The target was a cyclic nucleotide-binding domain-containing protein from Nitrososphaerota.

Target sequence: MGEIGEVMHLARSGRLIVKLSSEARPGEILVDASGKRVGKIAELIGPVKAPYASVIPMTDRTAKLVGAKVFSAGMAKPARRQRR

Starting nanobody, numbered sequentially along the chain: QVQLQESGGGLVQAGGSLRLSCAASGQGFSSLNTGWFRQAPGKEREFVALITVSIGFAYYADSVQGRFTISRDNAETTVYLQMNSLKPEDTAVYYCAAMEGPYWDSYSDFDYWGQGTQVTVSS

Predicted starting complex, target first:
């Protein structure tokens, strides 16, 4: 289970915004440190060298996730990787 | 076609504040991600801040995080940069820039640019 990044905040749209620390792709399923589902990456945002991900939540407890590290489940590989 | 025009630049003492405006004209601005770059003499143009159109997410260069705030008018024709706690190293020409899509490699990915407005911060 590889660390992907950290949840920075909950956008007003309901999306989780994750600051990425390693390579990630749209469609990737994210989990928290205990292995519970967090959400699915919808798109990459920002500069290629310091990207963020917009994440569609798969949990009702999104506010508790702010500040949490997130990890790849490794189960779904995005078909639409942003050129990496 | 979108045209961008900055205003609000000027001379300010260190610790002071300025608010820059980027007024847009033309069709399509409501679908663009808009932000600010700056360029000091002898340096490359660098990213300052951007606000996304789809989800309203704003993000900033590390050097201005916590001091600058980007926002978008409800009429969606103007983007603002509120600059607080200004430092001499913030002195630069500030450019409004816009692009489709929220993911970019360099300033060359931005399709629309204003002419720039000078900000000078004296010590």
């Amino acid at each position: 289970m590889g660390e992907i990044g950290e949840v920075m905040h909950l956008a007003r749209s309901g999306r989780l915004i994750v600051k990425l620390s390693s390579e990630a792709r749209p469609g990737e399923i994210l989990v928290d440190a205990s292995g519970k589902r967090v959400g699915k990456i919808a798109e990459l945002i920002g500069p290629v060298k310091a990207p963020y991900a917009s994440v569609i939540p798969m949990t009702d407890r999104t506010a508790k996730l702010v500040g949490a590290k997130v990890f790849s489940a490794g189960m779904a590989k995005p078909a639409r990787r942003q050129r990496r | 076609q979108v045209q961008l025009q900055e205003s609000g630049g000027g001379l300010v003492q260190a610790g002071g504040s300025l608010r820059l405006s980027c007024a847009a004209s033309g069709q399509g601005f409501s679908s663009l991600n808009t932000g600010w770059f700056r360029q000091a003499p002898g340096k490359e143009r660098e990213f300052v801040a951007l606000i996304t159109v789809s989800i309203g997410f704003a993000y900033y260069a590390d050097s201005v995080q916590g001091r600058f705030t980007i926002s978008r008018d409800n009429a969606e024709t103007t983007v603002y940069l509120q600059m607080n706690s200004l430092k001499p190293e913030d002195t630069a020409v500030y450019y409004c820039a816009a692009m489709e899509g929220p993911y970019w490699d360099s300033y060359s990915d931005f399709d629309y640019w204003g002419q720039g407005t000078q900000v000078t911060v004296s010590s």

Every structure here, and every gain or loss in binding, was computed rather than measured.

The first mutant had threonine in place of Ile55 and methionine in place of Phe57, both in the binder's CDR2, and was predicted to bind less well than its parent, the starting design. Ile55 had rested against the target's Ser13, while the Phe57 ring covered target residues His9, Ile17, Ile45 and Tyr52. The mutant could not be placed reliably on the target, so neither mutation could be singled out.

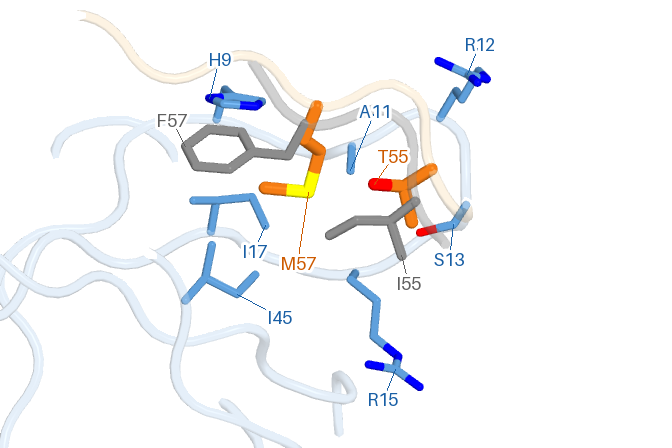
Thr55 and Met57 laid onto the parent's pose near target Ser13, His9 and Ile17, with old side chains gray, new ones orange and target residues blue. In every panel, a dashed line is a polar contact in that particular model; a bond that most other predictions lack is treated as absent in the text.

Bearing serine in place of Gly56 and leucine in place of Phe57, the binder was expected to hold the target less strongly. Gly56 had only grazed the target's Arg12. Serine restricts a backbone more than glycine does, and leucine lacks a flat aromatic face, but no dependable pose emerged to show whether either mattered.

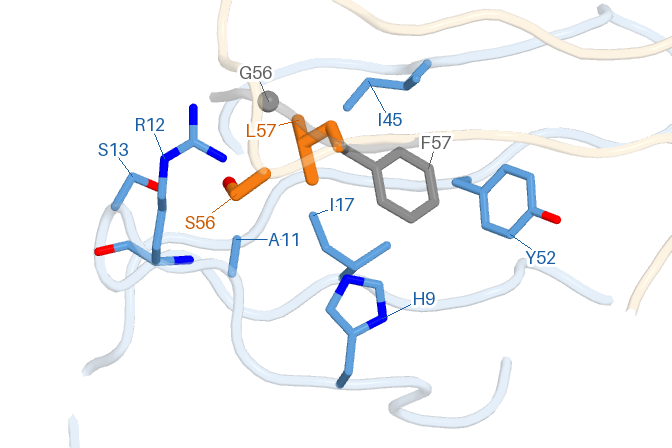
Ser56 and Leu57 laid onto the parent's pose near target Arg12, His9 and Ile17.

With valine in place of Tyr59 in CDR2 and alanine in place of Pro102 in CDR3, predicted binding improved, and this mutant became the parent. Tyr59 had lain across the target's Ile45, Gly46, Pro47 and Tyr52, whereas valine reached only Gly46 and Tyr52. Ala102, like the proline, touched target Ile45 and hydrogen-bonded to Gly46 backbone to backbone, while the binder's Tyr103 lost touch with Ile45. Smaller side chains may have eased crowding, though the contacts did not explain the gain.

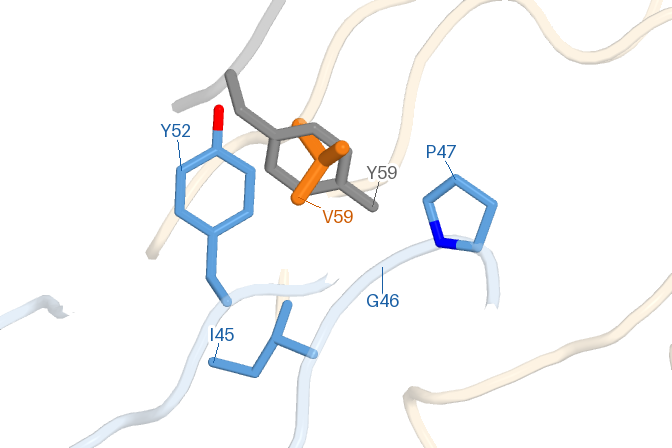
Valine in place of Tyr59, beside target Ile45, Gly46, Pro47 and Tyr52.

The mutant with proline in place of Phe57 and histidine in place of Tyr103 was dropped, with far weaker predicted binding. In the parent, Tyr103 had met a nonpolar patch formed by the target's Leu44, Val48 and Pro51. Histidine is smaller and more polar, and proline could have bent CDR2 out of shape, but the mutant's pose was too uncertain to tell.

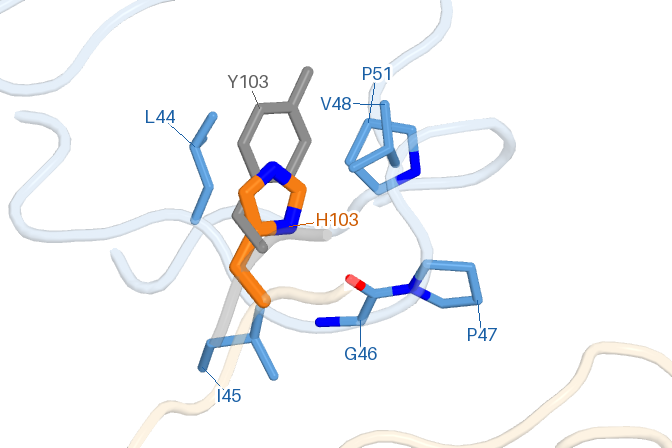
Histidine in place of Tyr103, near target Leu44, Val48 and Pro51.

Against the parent, lysine in place of Tyr103 with phenylalanine in place of Trp104 lost on predicted binding. Lysine still reached the target's Leu44 and Val48 but no longer Pro51. Phe104 preserved the tryptophan's backbone hydrogen bonds to target Gly46 and Val48, along with its fit against Gly46 and Pro47. Suspicion therefore fell on a flexible, charged side chain replacing a ring on a nonpolar surface, although the lysine was not tested alone.

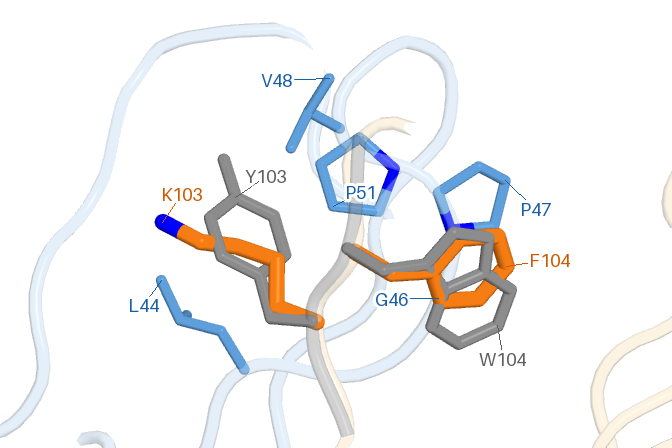
Lys103 and Phe104 beside target Leu44, Gly46, Pro47 and Val48.

Glycine in place of Val59 made for a much looser binder in the prediction. Valine had sat against the target's Gly46 and Tyr52, and without it there was no trustworthy pose. Position 59 could evidently shrink from tyrosine, but seemed to need some side chain, either to cover the target or to steady its own strand.

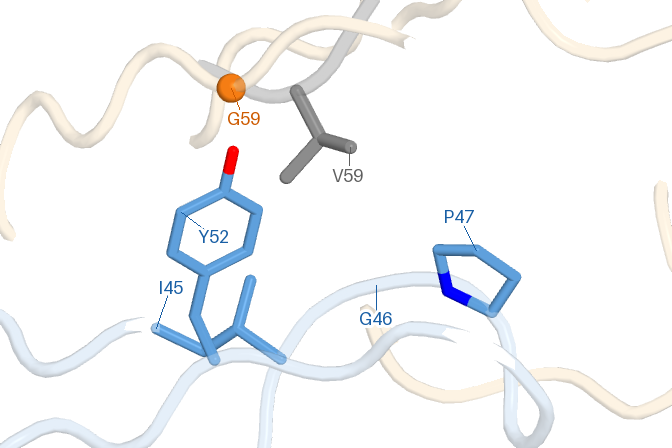
Glycine in place of Val59, near target Ile45, Gly46 and Tyr52.

In terms of predicted binding, glycine in place of Phe57 made the binder far superior, and it was carried forward. The ring's broad contact with the target's His9, Ile17, Ile45 and Tyr52 gave way to a faint touch on His9, Ala11 and Ile17. The gains came elsewhere. The backbone of binder Ile55 now hydrogen-bonded to target Ser13, and the framework's Phe47 met target Pro47, although Val59 left target Gly46. The ring had probably been propping CDR2 away from the surface, and glycine let the loop settle. A side chain with many neighbours can still be in the way.

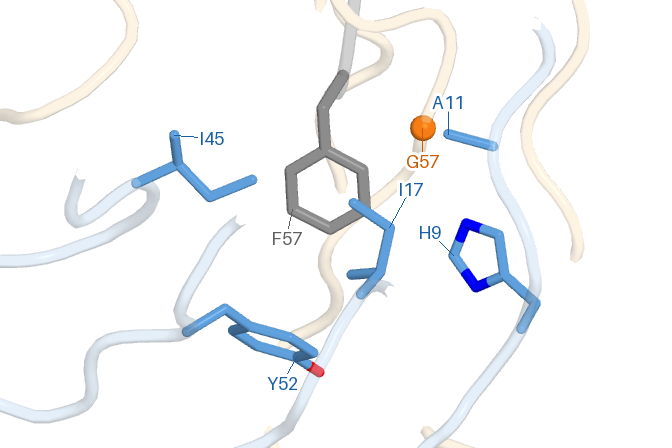
Glycine in place of Phe57, facing target His9, Ala11 and Ile17.

Carrying alanine in place of Gly56 and glutamine in place of Asp105, the binder had lower predicted affinity than this new parent. Gly56 had formed a backbone hydrogen bond with the target's Arg12, but alanine merely brushed Ala11 and Arg12. Binder Ile55 also lost its backbone pairing with target Ser13 and its contact with Glu43, and the framework's Gln65 lost a hydrogen bond to target Tyr52. In CDR3, Gln105 leaned on target Val48 more than aspartate had. The pattern suggested that even a methyl group could disturb the CDR2 turn, though the mutations were not separated.

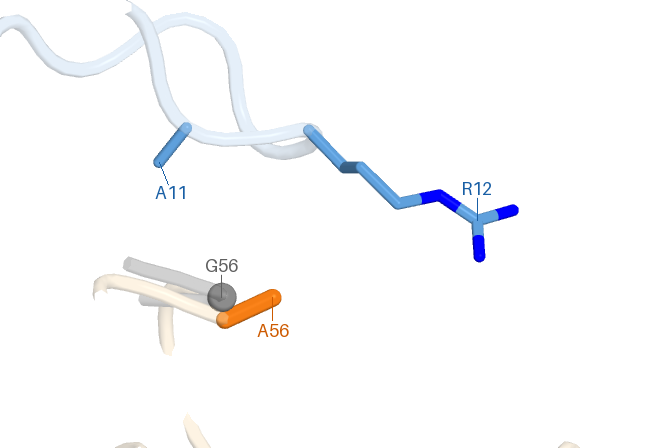
Alanine in place of Gly56, next to target Ala11 and Arg12.

With threonine in place of Ile55 and phenylalanine in place of Gly57, computed binding was far worse. The ring regained its old neighbours, but Thr55, lying against the target's Ala11 and Arg15, made none of isoleucine's backbone bonds to Ser13. Binder Ala58 lost its backbone hydrogen bond to target His9, and the contacts of Phe47 with target Pro47 and Val59 with target Ile45 disappeared. A new hydrogen bond from binder Ser54 to target Glu43 did not make up for this, consistent with the ring again obstructing the loop.

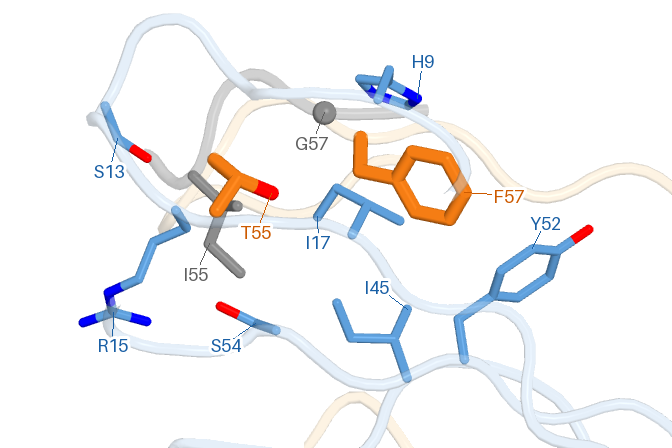
Thr55 and Phe57 among target His9, Ser13, Arg15, Ile17 and Ile45.

The mutant with histidine in place of Ile55 and isoleucine in place of Tyr103 was set aside as a much weaker predicted binder. His55 hydrogen-bonded to the target's Arg15 and kept a backbone bond to Ser13, but gave up the pairing with Ser13's own backbone and the contact with Glu43. Ile103 touched target Leu44, Ile45 and Val48, as tyrosine did in this parent, plus Gly46. Further away, binder Phe47 and Gln65 lost their holds on target Pro47 and Tyr52. The new contacts may have come at the price of a poorer overall seating.

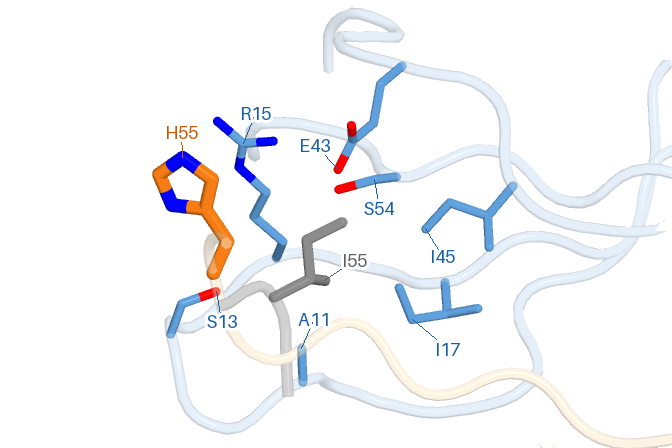
Histidine in place of Ile55, near target Ser13, Arg15 and Glu43.

Against the parent, valine in place of Tyr103 alone lost heavily on predicted binding. Valine touched the same target residues, Leu44, Ile45 and Val48, yet the bonds from binder Ile55 to the target's Ser13 backbone and from Gln65 to target Tyr52 were gone. A short, branched side chain presumably could not stand in for the ring, and the effect appeared to spread well beyond CDR3.

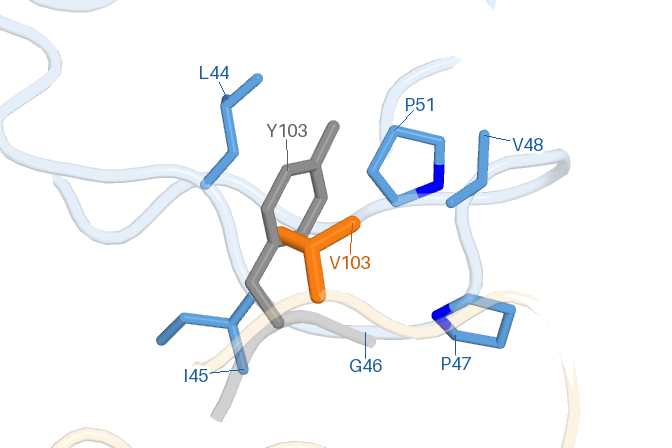
Valine in place of Tyr103, against target Leu44, Ile45 and Val48.

Leucine in place of both Gly56 and Val59 was expected to make the binder far looser. Leu56 lay against the target's Arg12 instead of hydrogen-bonding to its backbone, while Leu59 met target Ile45 and Tyr52 just as valine had. Binder Ile55 lost target Glu43, and Gln65 again lost its bond to Tyr52. Extra bulk in the turn was the more visible problem, but either leucine could have contributed.

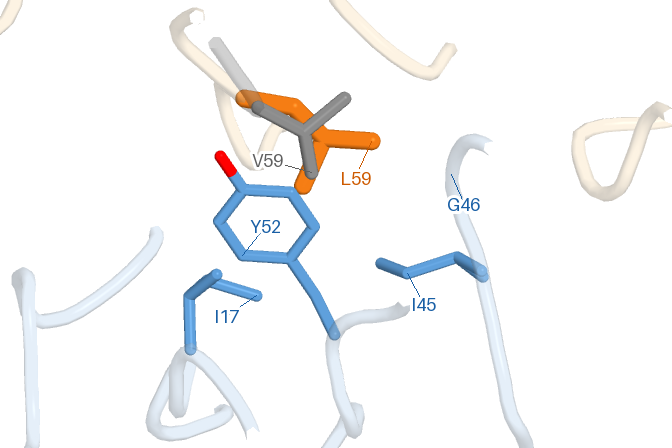
Leucine in place of Val59, beside target Ile45 and Tyr52.

For binding the target, phenylalanine in place of both Gly57 and Trp104 was predicted to be inferior to the parent. Phe104 reproduced the tryptophan's contacts. Phe57 returned to its old patch, and binder Ile55 once more lost its backbone bonds to target Ser13, keeping only a simple contact there. Since the same bonds had appeared when the ring alone was removed, position 57 was the likelier cause.

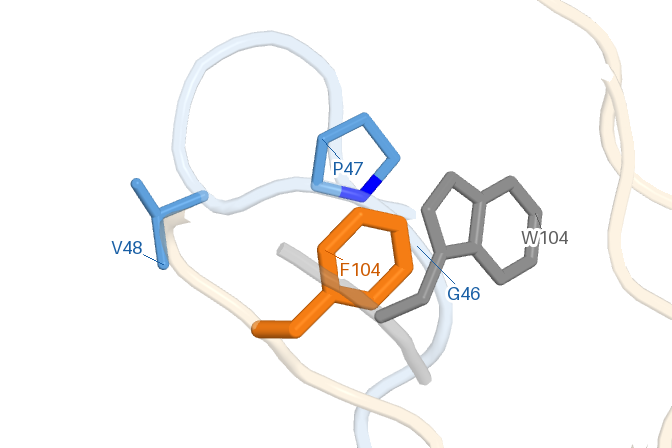
Phenylalanine in place of Trp104, beside target Gly46, Pro47 and Val48.

Bearing aspartate in place of Gly57, the binder was modelled to bind less strongly. Aspartate did much more than glycine locally, hydrogen-bonding to the target's Ser13 and Ser54 and touching its Arg15 and Ile17. However, it put a negative charge near target Glu43, the binder shifted, and Ile55 lost its backbone bonds to Ser13. Repulsion and lack of room probably outweighed the new bonds.

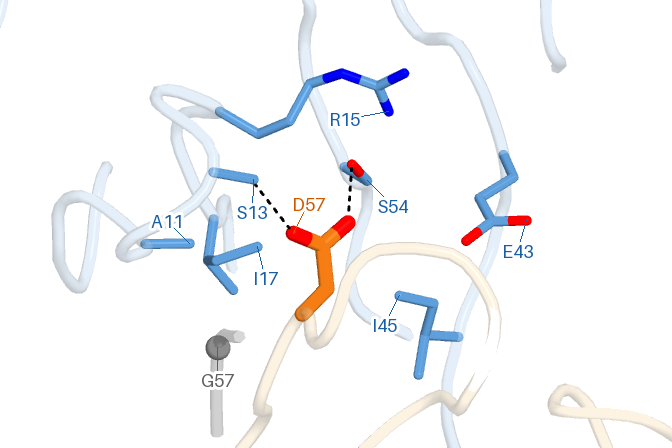
Aspartate in place of Gly57, near target Ser13, Arg15, Glu43 and Ser54.

With serine in place of Tyr103, the binder was predicted to bind worse. Where the ring had covered the target's Leu44, Ile45 and Val48, serine only skimmed Leu44, Gly46 and Val48, likely leaving the nonpolar patch exposed. The predicted penalty was milder than with valine, however, so oiliness alone did not account for this position's preferences.

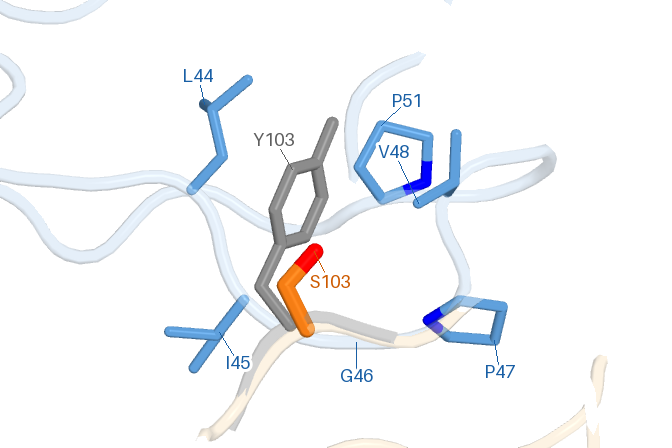
Serine in place of Tyr103, near target Leu44, Gly46 and Val48.

The mutant with glutamine in place of Ala58 and tyrosine in place of Trp104 was not kept, as its predicted binding fell. Gln58 retained the backbone hydrogen bond to the target's His9 and added a side-chain one, and Tyr104 matched the tryptophan's contacts. Nothing in the contacts explained the decline, though polar groups do pay a price for shedding water at an interface.

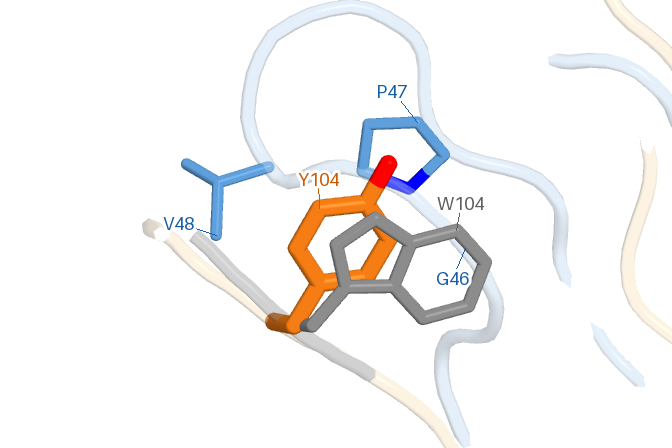
Tyrosine in place of Trp104, beside target Gly46, Pro47 and Val48.

Against the parent, phenylalanine in place of Trp104 with arginine in place of Ser108 won on computed binding, and both mutations were carried forward. Phe104 kept the backbone bonds to the target's Gly46 and Val48 and still lay against Gly46 and Pro47. Neither serine nor arginine at CDR3 position 108 made lasting contact with the target. The contacts left the gain unexplained, and neither mutation could claim it alone.

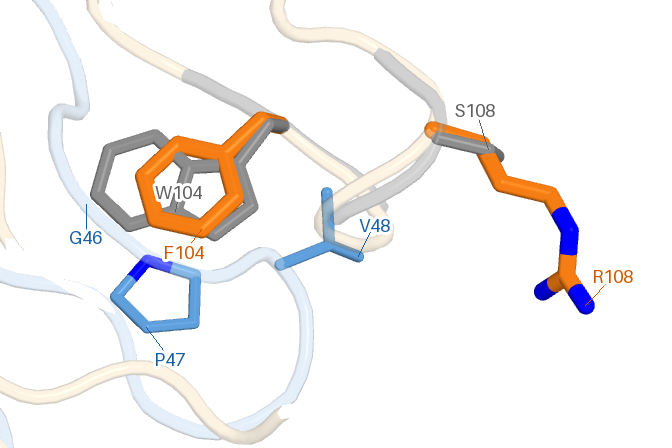
The Phe104 and Arg108 mutant, with target Gly46, Pro47 and Val48.

Aspartate in place of Gly56 with phenylalanine in place of Tyr103 was predicted to loosen binding relative to that parent. Asp56 formed a salt bridge with the target's Arg12, which glycine had only brushed here, and Phe103 added target Pro51 to the tyrosine's contacts. Yet binder Ile55 lost its backbone pairing with target Ser13 and its contact with Glu43, and Ala102 came off target Ile45. An exposed salt bridge may have been poor payment for disturbing the turn, although the missing tyrosine hydroxyl could also have mattered.

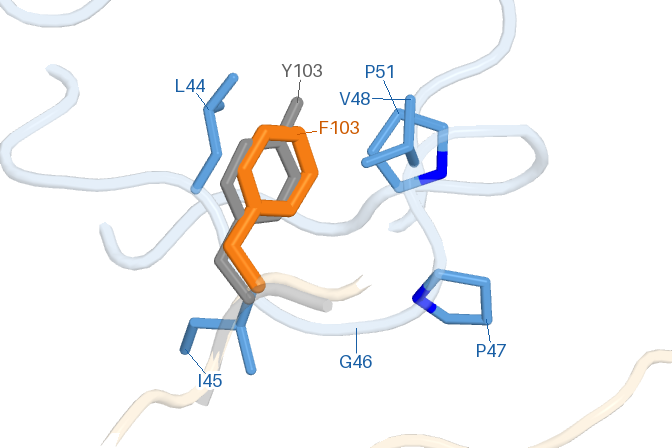
Phenylalanine in place of Tyr103, against target Leu44, Ile45, Val48 and Pro51.

In terms of predicted binding, proline in place of Val59 with lysine in place of Tyr103 left the binder far inferior. Pro59 added the target's Gly46 to valine's contacts with Ile45 and Tyr52, while Lys103 held target Leu44 and Ile45 but lost Val48. Binder Thr52, Ile55 and Asp105 picked up contacts, apparently to little benefit. Proline fits poorly in a strand, and lysine again brought charge to a nonpolar patch, so both were plausible causes.

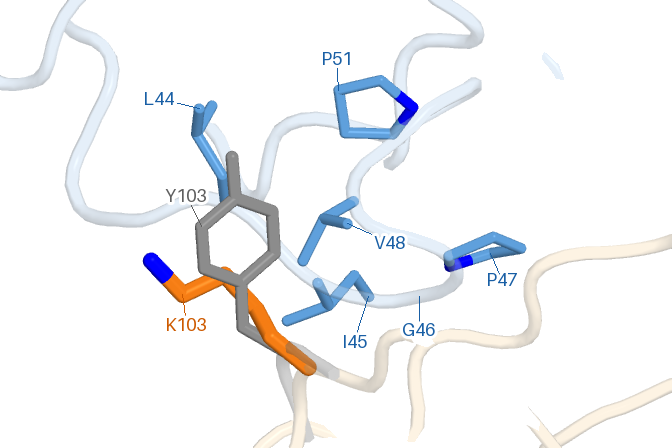
Lysine in place of Tyr103, near target Leu44, Ile45 and Val48.

The best design overall combined glycine in place of Phe57, valine in place of Tyr59, alanine in place of Pro102, phenylalanine in place of Trp104 and arginine in place of Ser108. It had a confidently modelled interface and was predicted to bind far better than the starting nanobody.

Final sequence: QVQLQESGGGLVQAGGSLRLSCAASGQGFSSLNTGWFRQAPGKEREFVALITVSIGGAVYADSVQGRFTISRDNAETTVYLQMNSLKPEDTAVYYCAAMEGAYFDSYRDFDYWGQGTQVTVSS

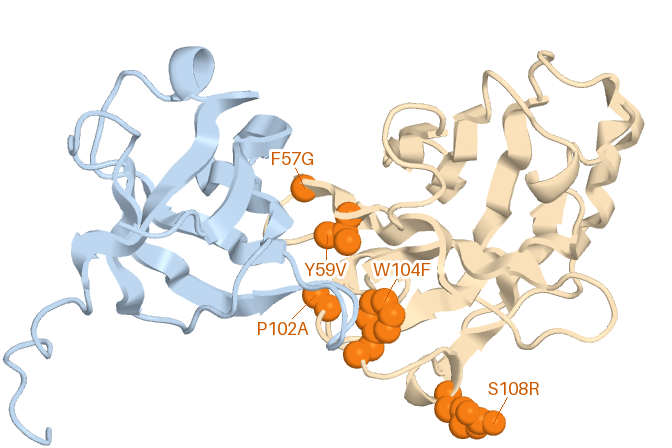
The whole final complex, with the target pale blue, the binder pale orange and side chains that differ from the start as orange spheres.

The predictions favored a binder that brought its backbone close to this target. In CDR2, that meant isoleucine at 55, glycine at 56 and especially glycine at 57, with Ile55 bonding through its backbone to target Ser13 and Ala58 to target His9. Position 59 did best with a compact nonpolar valine against target Ile45 and Tyr52.

In CDR3, the backbone at 102 and 104 paired with the target's Gly46 and Val48. Between them, the predictions favored tyrosine at 103 over target Leu44, Ile45 and Val48, and no mutant replacing it improved on its parent. Position 104 carried an aromatic ring against target Pro47, phenylalanine in the best design, while the contributions of Ala102 and Arg108 were never isolated. The framework completed the interface, with Phe47 on target Pro47, Tyr60 and Gln65 hydrogen-bonding to target Tyr52, and Asp62 forming a salt bridge with target Lys19.

The predictions disfavored side chains at 56 and 57, an acid near target Glu43, glycine at 59, and small or charged residues at 103. Above all, they did not favor adding a side-chain contact at the expense of the backbone hydrogen bonds that seated the loops.